# Fitting a minibinder to a helix and strand of a bacterial VOC protein

How does a small helical protein grip a surface that is part hydrophobic, part exposed backbone and part charge? The target, a bacterial VOC domain-containing protein, offers a helix rich in small and nonpolar residues beside a strand that runs into a pair of aspartates. A binder must cover the nonpolar surface without taking water away from polar groups that it cannot pair.

Nothing here is measured in a lab: the structures are modelled, and each mutation's effect is judged from the predicted interface.

The target sequence: MNEITQSWSLKMTAPLEPGIVCNDIERMLGFYVGVLGLNLVADADTTPEMSRRFGATPYGYRIVRLQTPYGERIKLVRPNRQPPKPNPVPEWIYERHGLAYLTFVIEGISGVAQHLKEHGVKLISDEPIEVRKGVFALYSLDPEGNYVEFVEYPDIASYRPDLVK

The starting binder, 77 residues long: KPLVDLFRDKLDEIAAGRADPDAMIEAFLGHFRSEEDFSAFLREFYASYFLSGDSTPEGRAVFRRFQRRALAFFRRR

Modelled complex:
């Protein structure tokens, strides 16, 4: 006899989309589009009236949607009136509460490191660090001090067998 | 690159009041054969114009109009 319990689940129809509030969205676009190569797929404004209904900001905002090669989207948001102060960039990644970083799982991490250096991107280490046997990580900052991690696995099928179906 | 440099020159002309933004936008849309070509241009332009800090408020505004028009234009194709 099959168990008849059904647990609720979130029925996602697209990958998760993190949002980043920007002080200087143009420099942030320079990084995510210009350096990382994400595709800009939408650029819209939201009125103050609608923005207030969402609880986002009383002043309205611009929102730009970027898409990764895997179809995930990142949203860059510029409030029409900047908040008083950004969060300080901590010395250590895990010493700021809240959403801490994004991770791009990639190949060719030494080439990524070189590319970032060539564009003047701040790296936490000069070279990728082996964090486990064959797994390399590289930590950087975007122009506004958000942590961005790149990770290369020696065998993506072992880490994410679900992606090789 | 030549197309990025040409676009920057046209932004300066518009900021100086010597060119029409709508006419410039229409002309530049014709330089791209596909959405892929446009995306490649965006990546190069963002890396050079915006990340380096060379942009002006007027140039940003014109470029944003161009970008929105281009997104709509290539979605129809």
């Amino acid at each position: 006899m099959n168990e008849i319990t059904q647990s609720w689940s979130l029925k996602m129809t697209a990958p998760l989309e993190p949002g980043i509030v920007c002080n200087d969205i143009e420099r942030m676009l320079g990084f995510y589009v210009g350096v990382l190569g994400l595709n800009l797929v939408a650029d819209a404004d939201t009125t103050p009236e609608m923005s207030r209904r969402f609880g986002a900001t009383p002043y309205g905002y611009r929102i730009v949607r970027l898409q990764t090669p895997y179809g995930e989207r990142i949203k860059l948001v510029r409030p029409n009136r900047q908040p008083p102060k950004p969060n300080p960039v901590p010395e250590w990644i895990y010493e700021r509460h809240g959403l801490a970083y994004l991770t791009f799982v990639i190949e060719g991490i030494s080439g990524v490191a070189q590319h970032l250096k060539e564009h003047g991107v701040k790296l936490i280490s000069d070279e990728p660090i082996e964090v486990r046997k064959g797994v390399f990580a590289l930590y950087s900052l975007d122009p506004e001090g958000n942590y961005v991690e790149f990770v290369e696995y020696p065998d993506i099928a072992s880490y994410r067998p679900d992606l090789v179906k | 690159k030549p197309l990025v440099d040409l676009f920057r020159d046209k932004l300066d002309e518009i900021a100086a009041g010597r060119a029409d933004p709508d006419a410039m936008i229409e002309a530049f849309l014709g330089h791209f054969r596909s959405e892929e070509d446009f995306s490649a241009f965006l990546r190069e332009f963002y890396a050079s114009y915006f990340l380096s800090g060379d942009s002006t408020p007027e140039g940003r505004a014109v470029f944003r109009r161009f970008q929105r028009r281009a997104l709509a234009f290539f979605r129809r194709r």

The binder's helix 3 lies against the target's helical stretch from E26 to V35, while helix 4 reaches the strand from N39 to D45. Each trial makes one mutation in the baseline, the best design up to that point.

## Helix 4 and the acidic residues

Trial 1 changes R to Y at position 60, where the binder's arginine rests against target E26. Predicted binding is essentially unchanged. The tyrosine also lies on E26, while binder F50 shifts from E26 toward target G30, F31 and V35. The arginine had no salt bridge to lose, which may explain the tolerance. The baseline keeps R60.

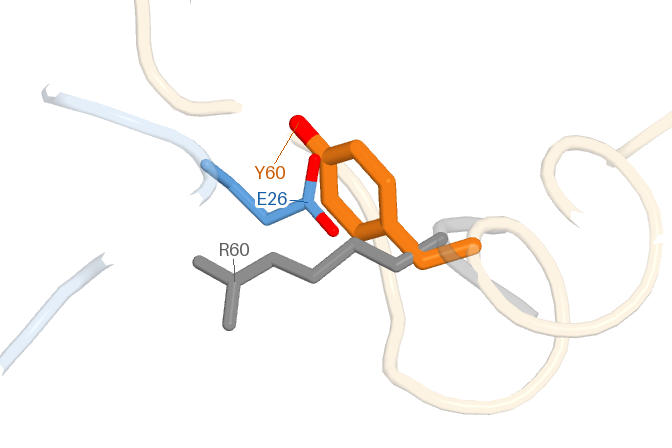
R to Y at position 60 beside target E26, with the old side chain in gray, the new one in orange and target residues in blue. Only one of the repeated predictions is pictured each time, with dashes for its possible hydrogen bonds; the text goes by what most predictions agree on, which may be fewer bonds.

Trial 2 makes R to F at position 64. This arginine forms salt bridges with target D43 and D45, but also presses against the like-charged target R62. Affinity is expected to stay about level. The phenylalanine touches only R62, and binder R68 picks up a salt bridge to D43, perhaps covering for the loss. R64 stays.

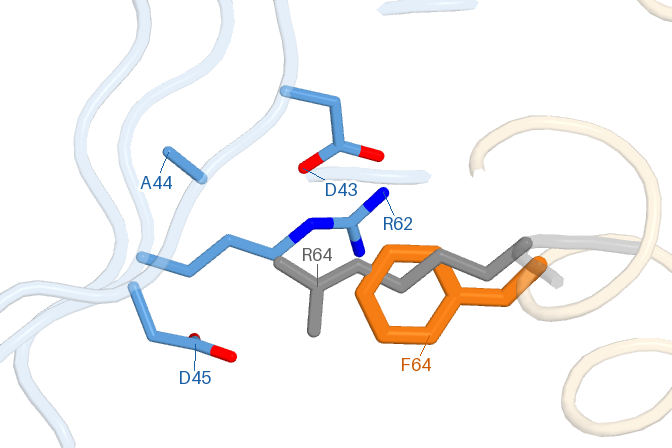
R to F at position 64, with target D43, A44, D45 and R62.

## Along the target's helix and strand

In trial 3, the mutation is R to F at position 43, whose arginine lies over target V33 and G37 and hydrogen-bonds to N39. The variant is predicted to bind more weakly and is dropped. Its placement on the target is too uncertain to read contacts from. Possibly a rigid ring cannot replace a flexible side chain with a polar tip.

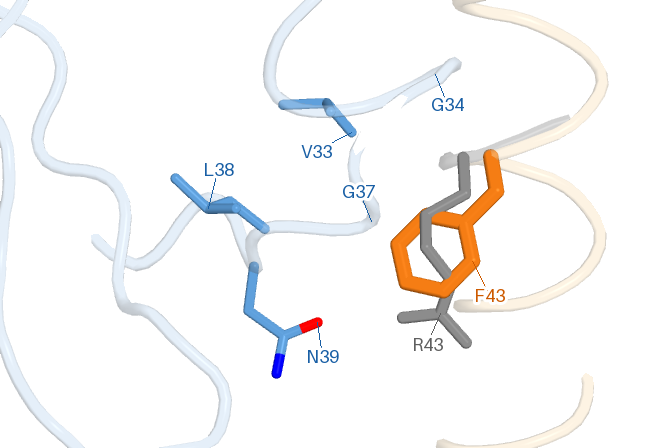
R to F at position 43, with target V33, G34, G37, L38 and N39.

Trial 4 tries L to V at position 71, where the leucine sits against target A42. This is predicted to impair binding, so L71 remains. Again the model gives no reliable complex. Valine is shorter and less suited to a helix, and either could matter.

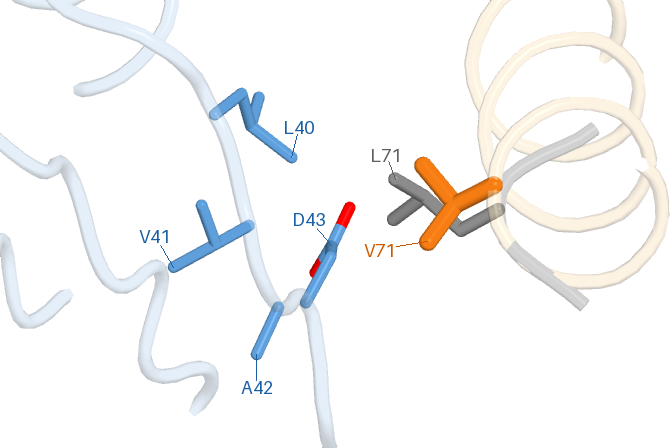
L to V at position 71, with target L40, V41, A42 and D43.

Trial 5 introduces F to V at position 50, replacing a ring that leans on target E26. The design is predicted to bind more tightly and becomes the baseline. Valine keeps the E26 contact, binder L71 gains one with target L40, and binder Y46 loses one with G30. These shifts explain little, though a smaller side chain may let the helices settle together more comfortably.

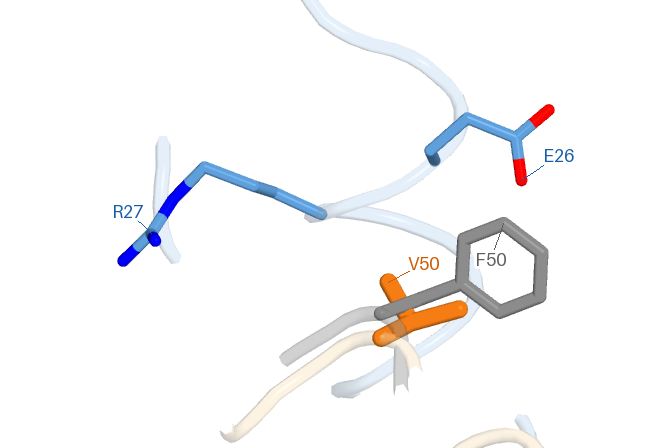
F to V at position 50, with target E26 and R27.

Trial 6 takes L to R at position 42, where the leucine only grazes target V33 and L40. The mutation is expected to enhance affinity and is carried forward. Arginine lies along L40 and hydrogen-bonds to both its backbone and target N39. Binder S39 also bonds to N39, while binder R43 leaves N39 for the backbone of target G34. The likely gain comes from a long hydrogen-bond donor reaching polar groups that leucine cannot satisfy.

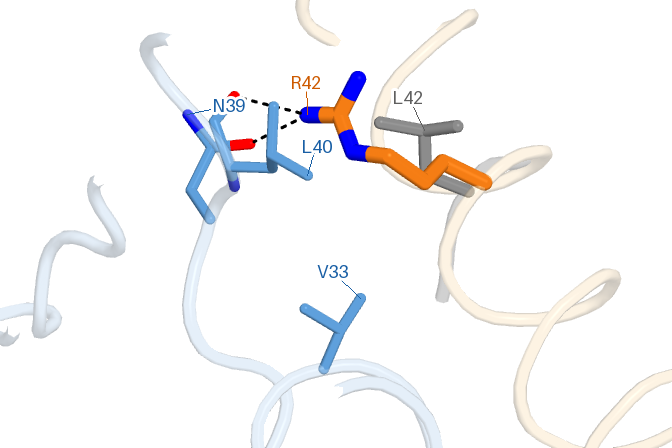
L to R at position 42, with target V33, N39 and L40.

Trial 7 substitutes L to N at position 71, where the leucine now covers target V41 and A42. Weaker binding is predicted, and the leucine is retained. Asparagine merely brushes target L40, and binder R43 loses its hydrogen bonds to the backbone of the target helix. Taken with the valine result, this suggests that the position needs both reach and nonpolar character.

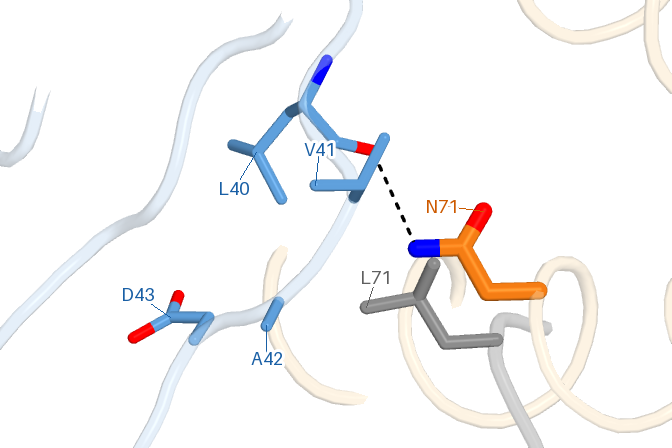
L to N at position 71, with target L40, V41, A42 and D43.

Trial 8 exchanges R to H at position 42, where the arginine bonds to target N39 and the L40 backbone. This is predicted to impair binding severely, so R42 stays. Histidine still touches L40 but makes neither hydrogen bond. Binder S39 lets go of N39, and binder R43 swings back to it from G34. Polarity alone seems insufficient, as histidine is shorter and usually uncharged.

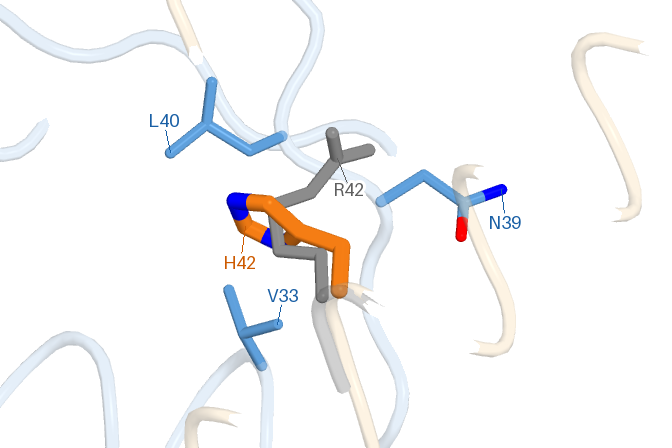
R to H at position 42, with target V33, N39 and L40.

## Around the ends of the target helix and the nearby strand

Trial 9 reverses a charge with R to E at position 60, still in contact with target E26. The mutation is predicted to improve binding and joins the baseline. The glutamate sits against E26 despite their like charges, and the only contact gained elsewhere is binder R42 against target V33. The contacts do not explain the result. Since neutral tyrosine made little difference earlier, the negative charge may help, perhaps through longer-range attraction to target R27.

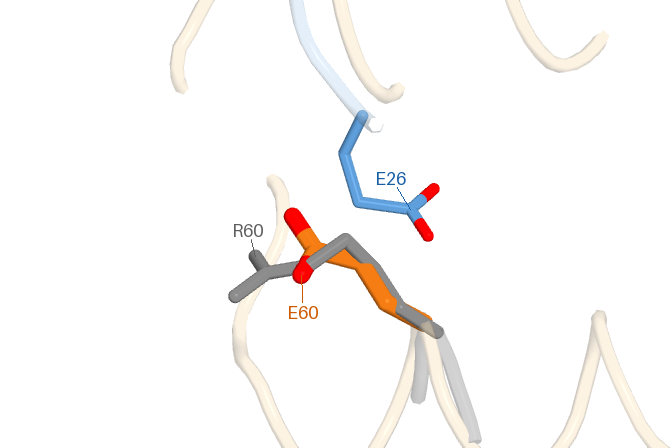
R to E at position 60, with target E26.

Trial 10 shortens a side chain with Q to N at position 67. The glutamine rests on target L40 and hydrogen-bonds to D43. Little changes in predicted affinity, and Q67 is kept. Asparagine loses the hydrogen bond and hardly reaches L40, so these contacts appear to contribute little.

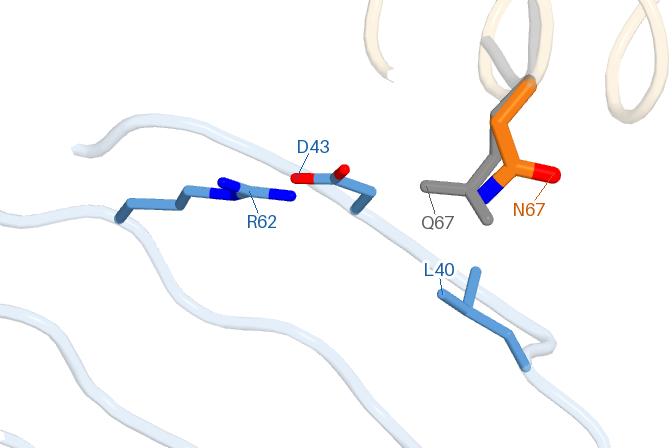
Q to N at position 67, with target L40, D43 and R62.

Trial 11 makes L to Y at position 51, where the leucine touches target G30. Tighter binding is predicted, and the tyrosine enters the baseline. Its ring spreads over target G30, F31 and V35 and reaches H119 on another helix. Binder S55 now hydrogen-bonds to target R27, and binder E60 forms a salt bridge with that same arginine. Glycine leaves room for a broad ring, and covering this largely nonpolar patch probably helps, along with the new polar pairs.

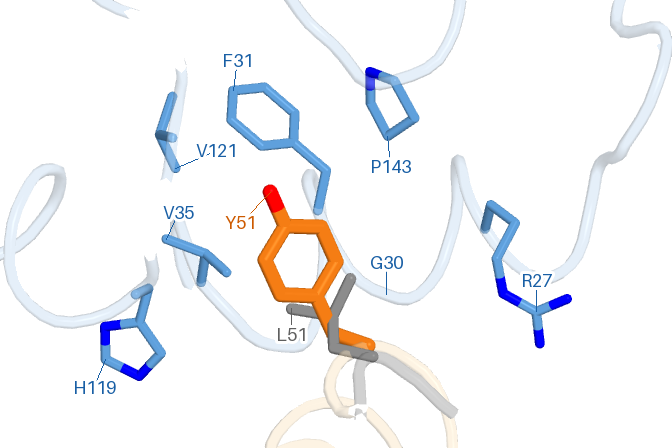
L to Y at position 51, with target R27, G30, F31, V35, H119, V121 and P143.

## Away from the contact surface

Trial 12 tests A to R at position 61, a helix 4 residue with no lasting target contact. The variant is predicted to bind about as well as the baseline and is not adopted. The arginine finds no partner on the target either, presumably because it points away.

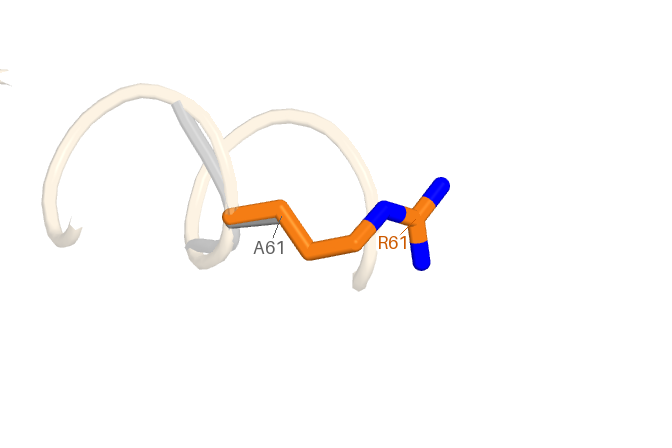
A to R at position 61, with no target residue near enough to draw.

Trial 13 changes L to E at position 6, in helix 1 and clear of the target. No real change in affinity is expected, and L6 stays. The glutamate is also out of contact, though this says little about its effect on the binder's own stability.

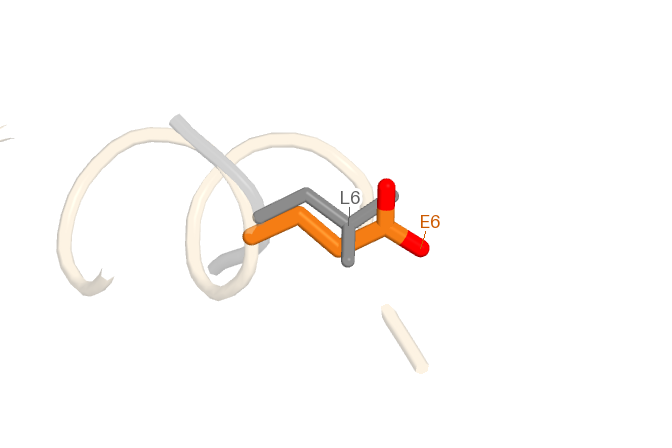
L to E at position 6, with no target residue near enough to draw.

## The middle of helix 3

Trial 14 restores the starting residue with R to L at position 42, where the arginine engages target N39 and L40. The reversal is expected to reduce affinity sharply and is discarded. Leucine again only skims V33 and L40, and farther along, binder V50 and S55 lose their hydrogen bonds to target R27. With histidine also faring poorly, arginine's bonds to the strand probably help to seat the whole helix.

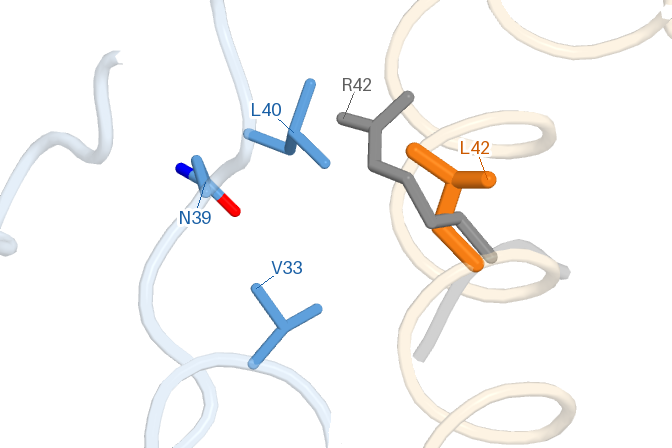
R to L at position 42, with target V33, N39 and L40.

Trial 15 puts in Y to E at position 46, where the tyrosine covers target L29, G30 and V33. The design is predicted to bind much more weakly, so Y46 remains. Glutamate touches L29 and V33 but not G30, and binder R64 loses its salt bridge to target D43 as R68 gains one. The likely cost is trading a broad ring for a charge on a nonpolar surface that offers it no partner.

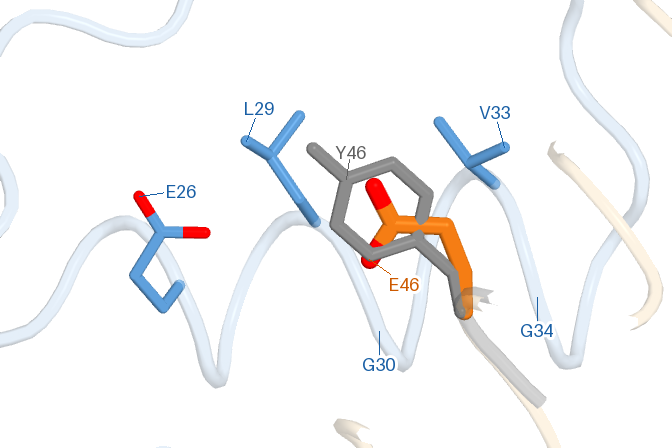
Y to E at position 46, with target L29, G30, V33 and G34.

## What this target asks of a binder

The best design carries L to R at position 42, F to V at position 50, L to Y at position 51 and R to E at position 60. Its interface is modelled with confidence, and it is predicted to bind far more tightly than the starting binder.

Its sequence: KPLVDLFRDKLDEIAAGRADPDAMIEAFLGHFRSEEDFSAFRREFYASYVYSGDSTPEGEAVFRRFQRRALAFFRRR

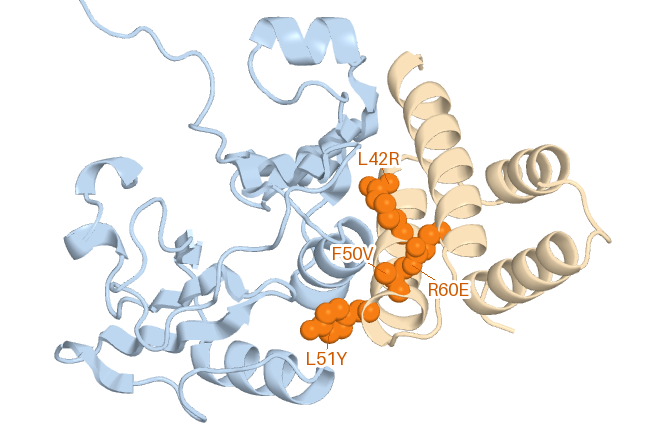
The final complex, with the target in pale blue, the binder in pale orange and the side chains that differ from the start as orange spheres.

The predictions favor aromatic cover for the target helix, with binder Y46 over L29, G30 and V33, and binder Y51 over G30, F31, V35 and H119. Beside them, position 50 does better with valine than phenylalanine. At the strand, they favor arginine at binder position 42, bonding to target N39 and the L40 backbone, and leucine at 71 against V41 and A42. Arginine is also preferred to phenylalanine at 43, and glutamate suits position 60, where it ends up paired with target R27.

Binder positions 64 and 67 tolerate the substitutions tried despite their modelled polar contacts, and the mutations at 6 and 61, off the interface, bring no predicted gain. The changes to avoid, on these predictions, are an acidic residue at 46, a shorter side chain at 42 or 71, whether polar or nonpolar, and a phenylalanine ring at 43.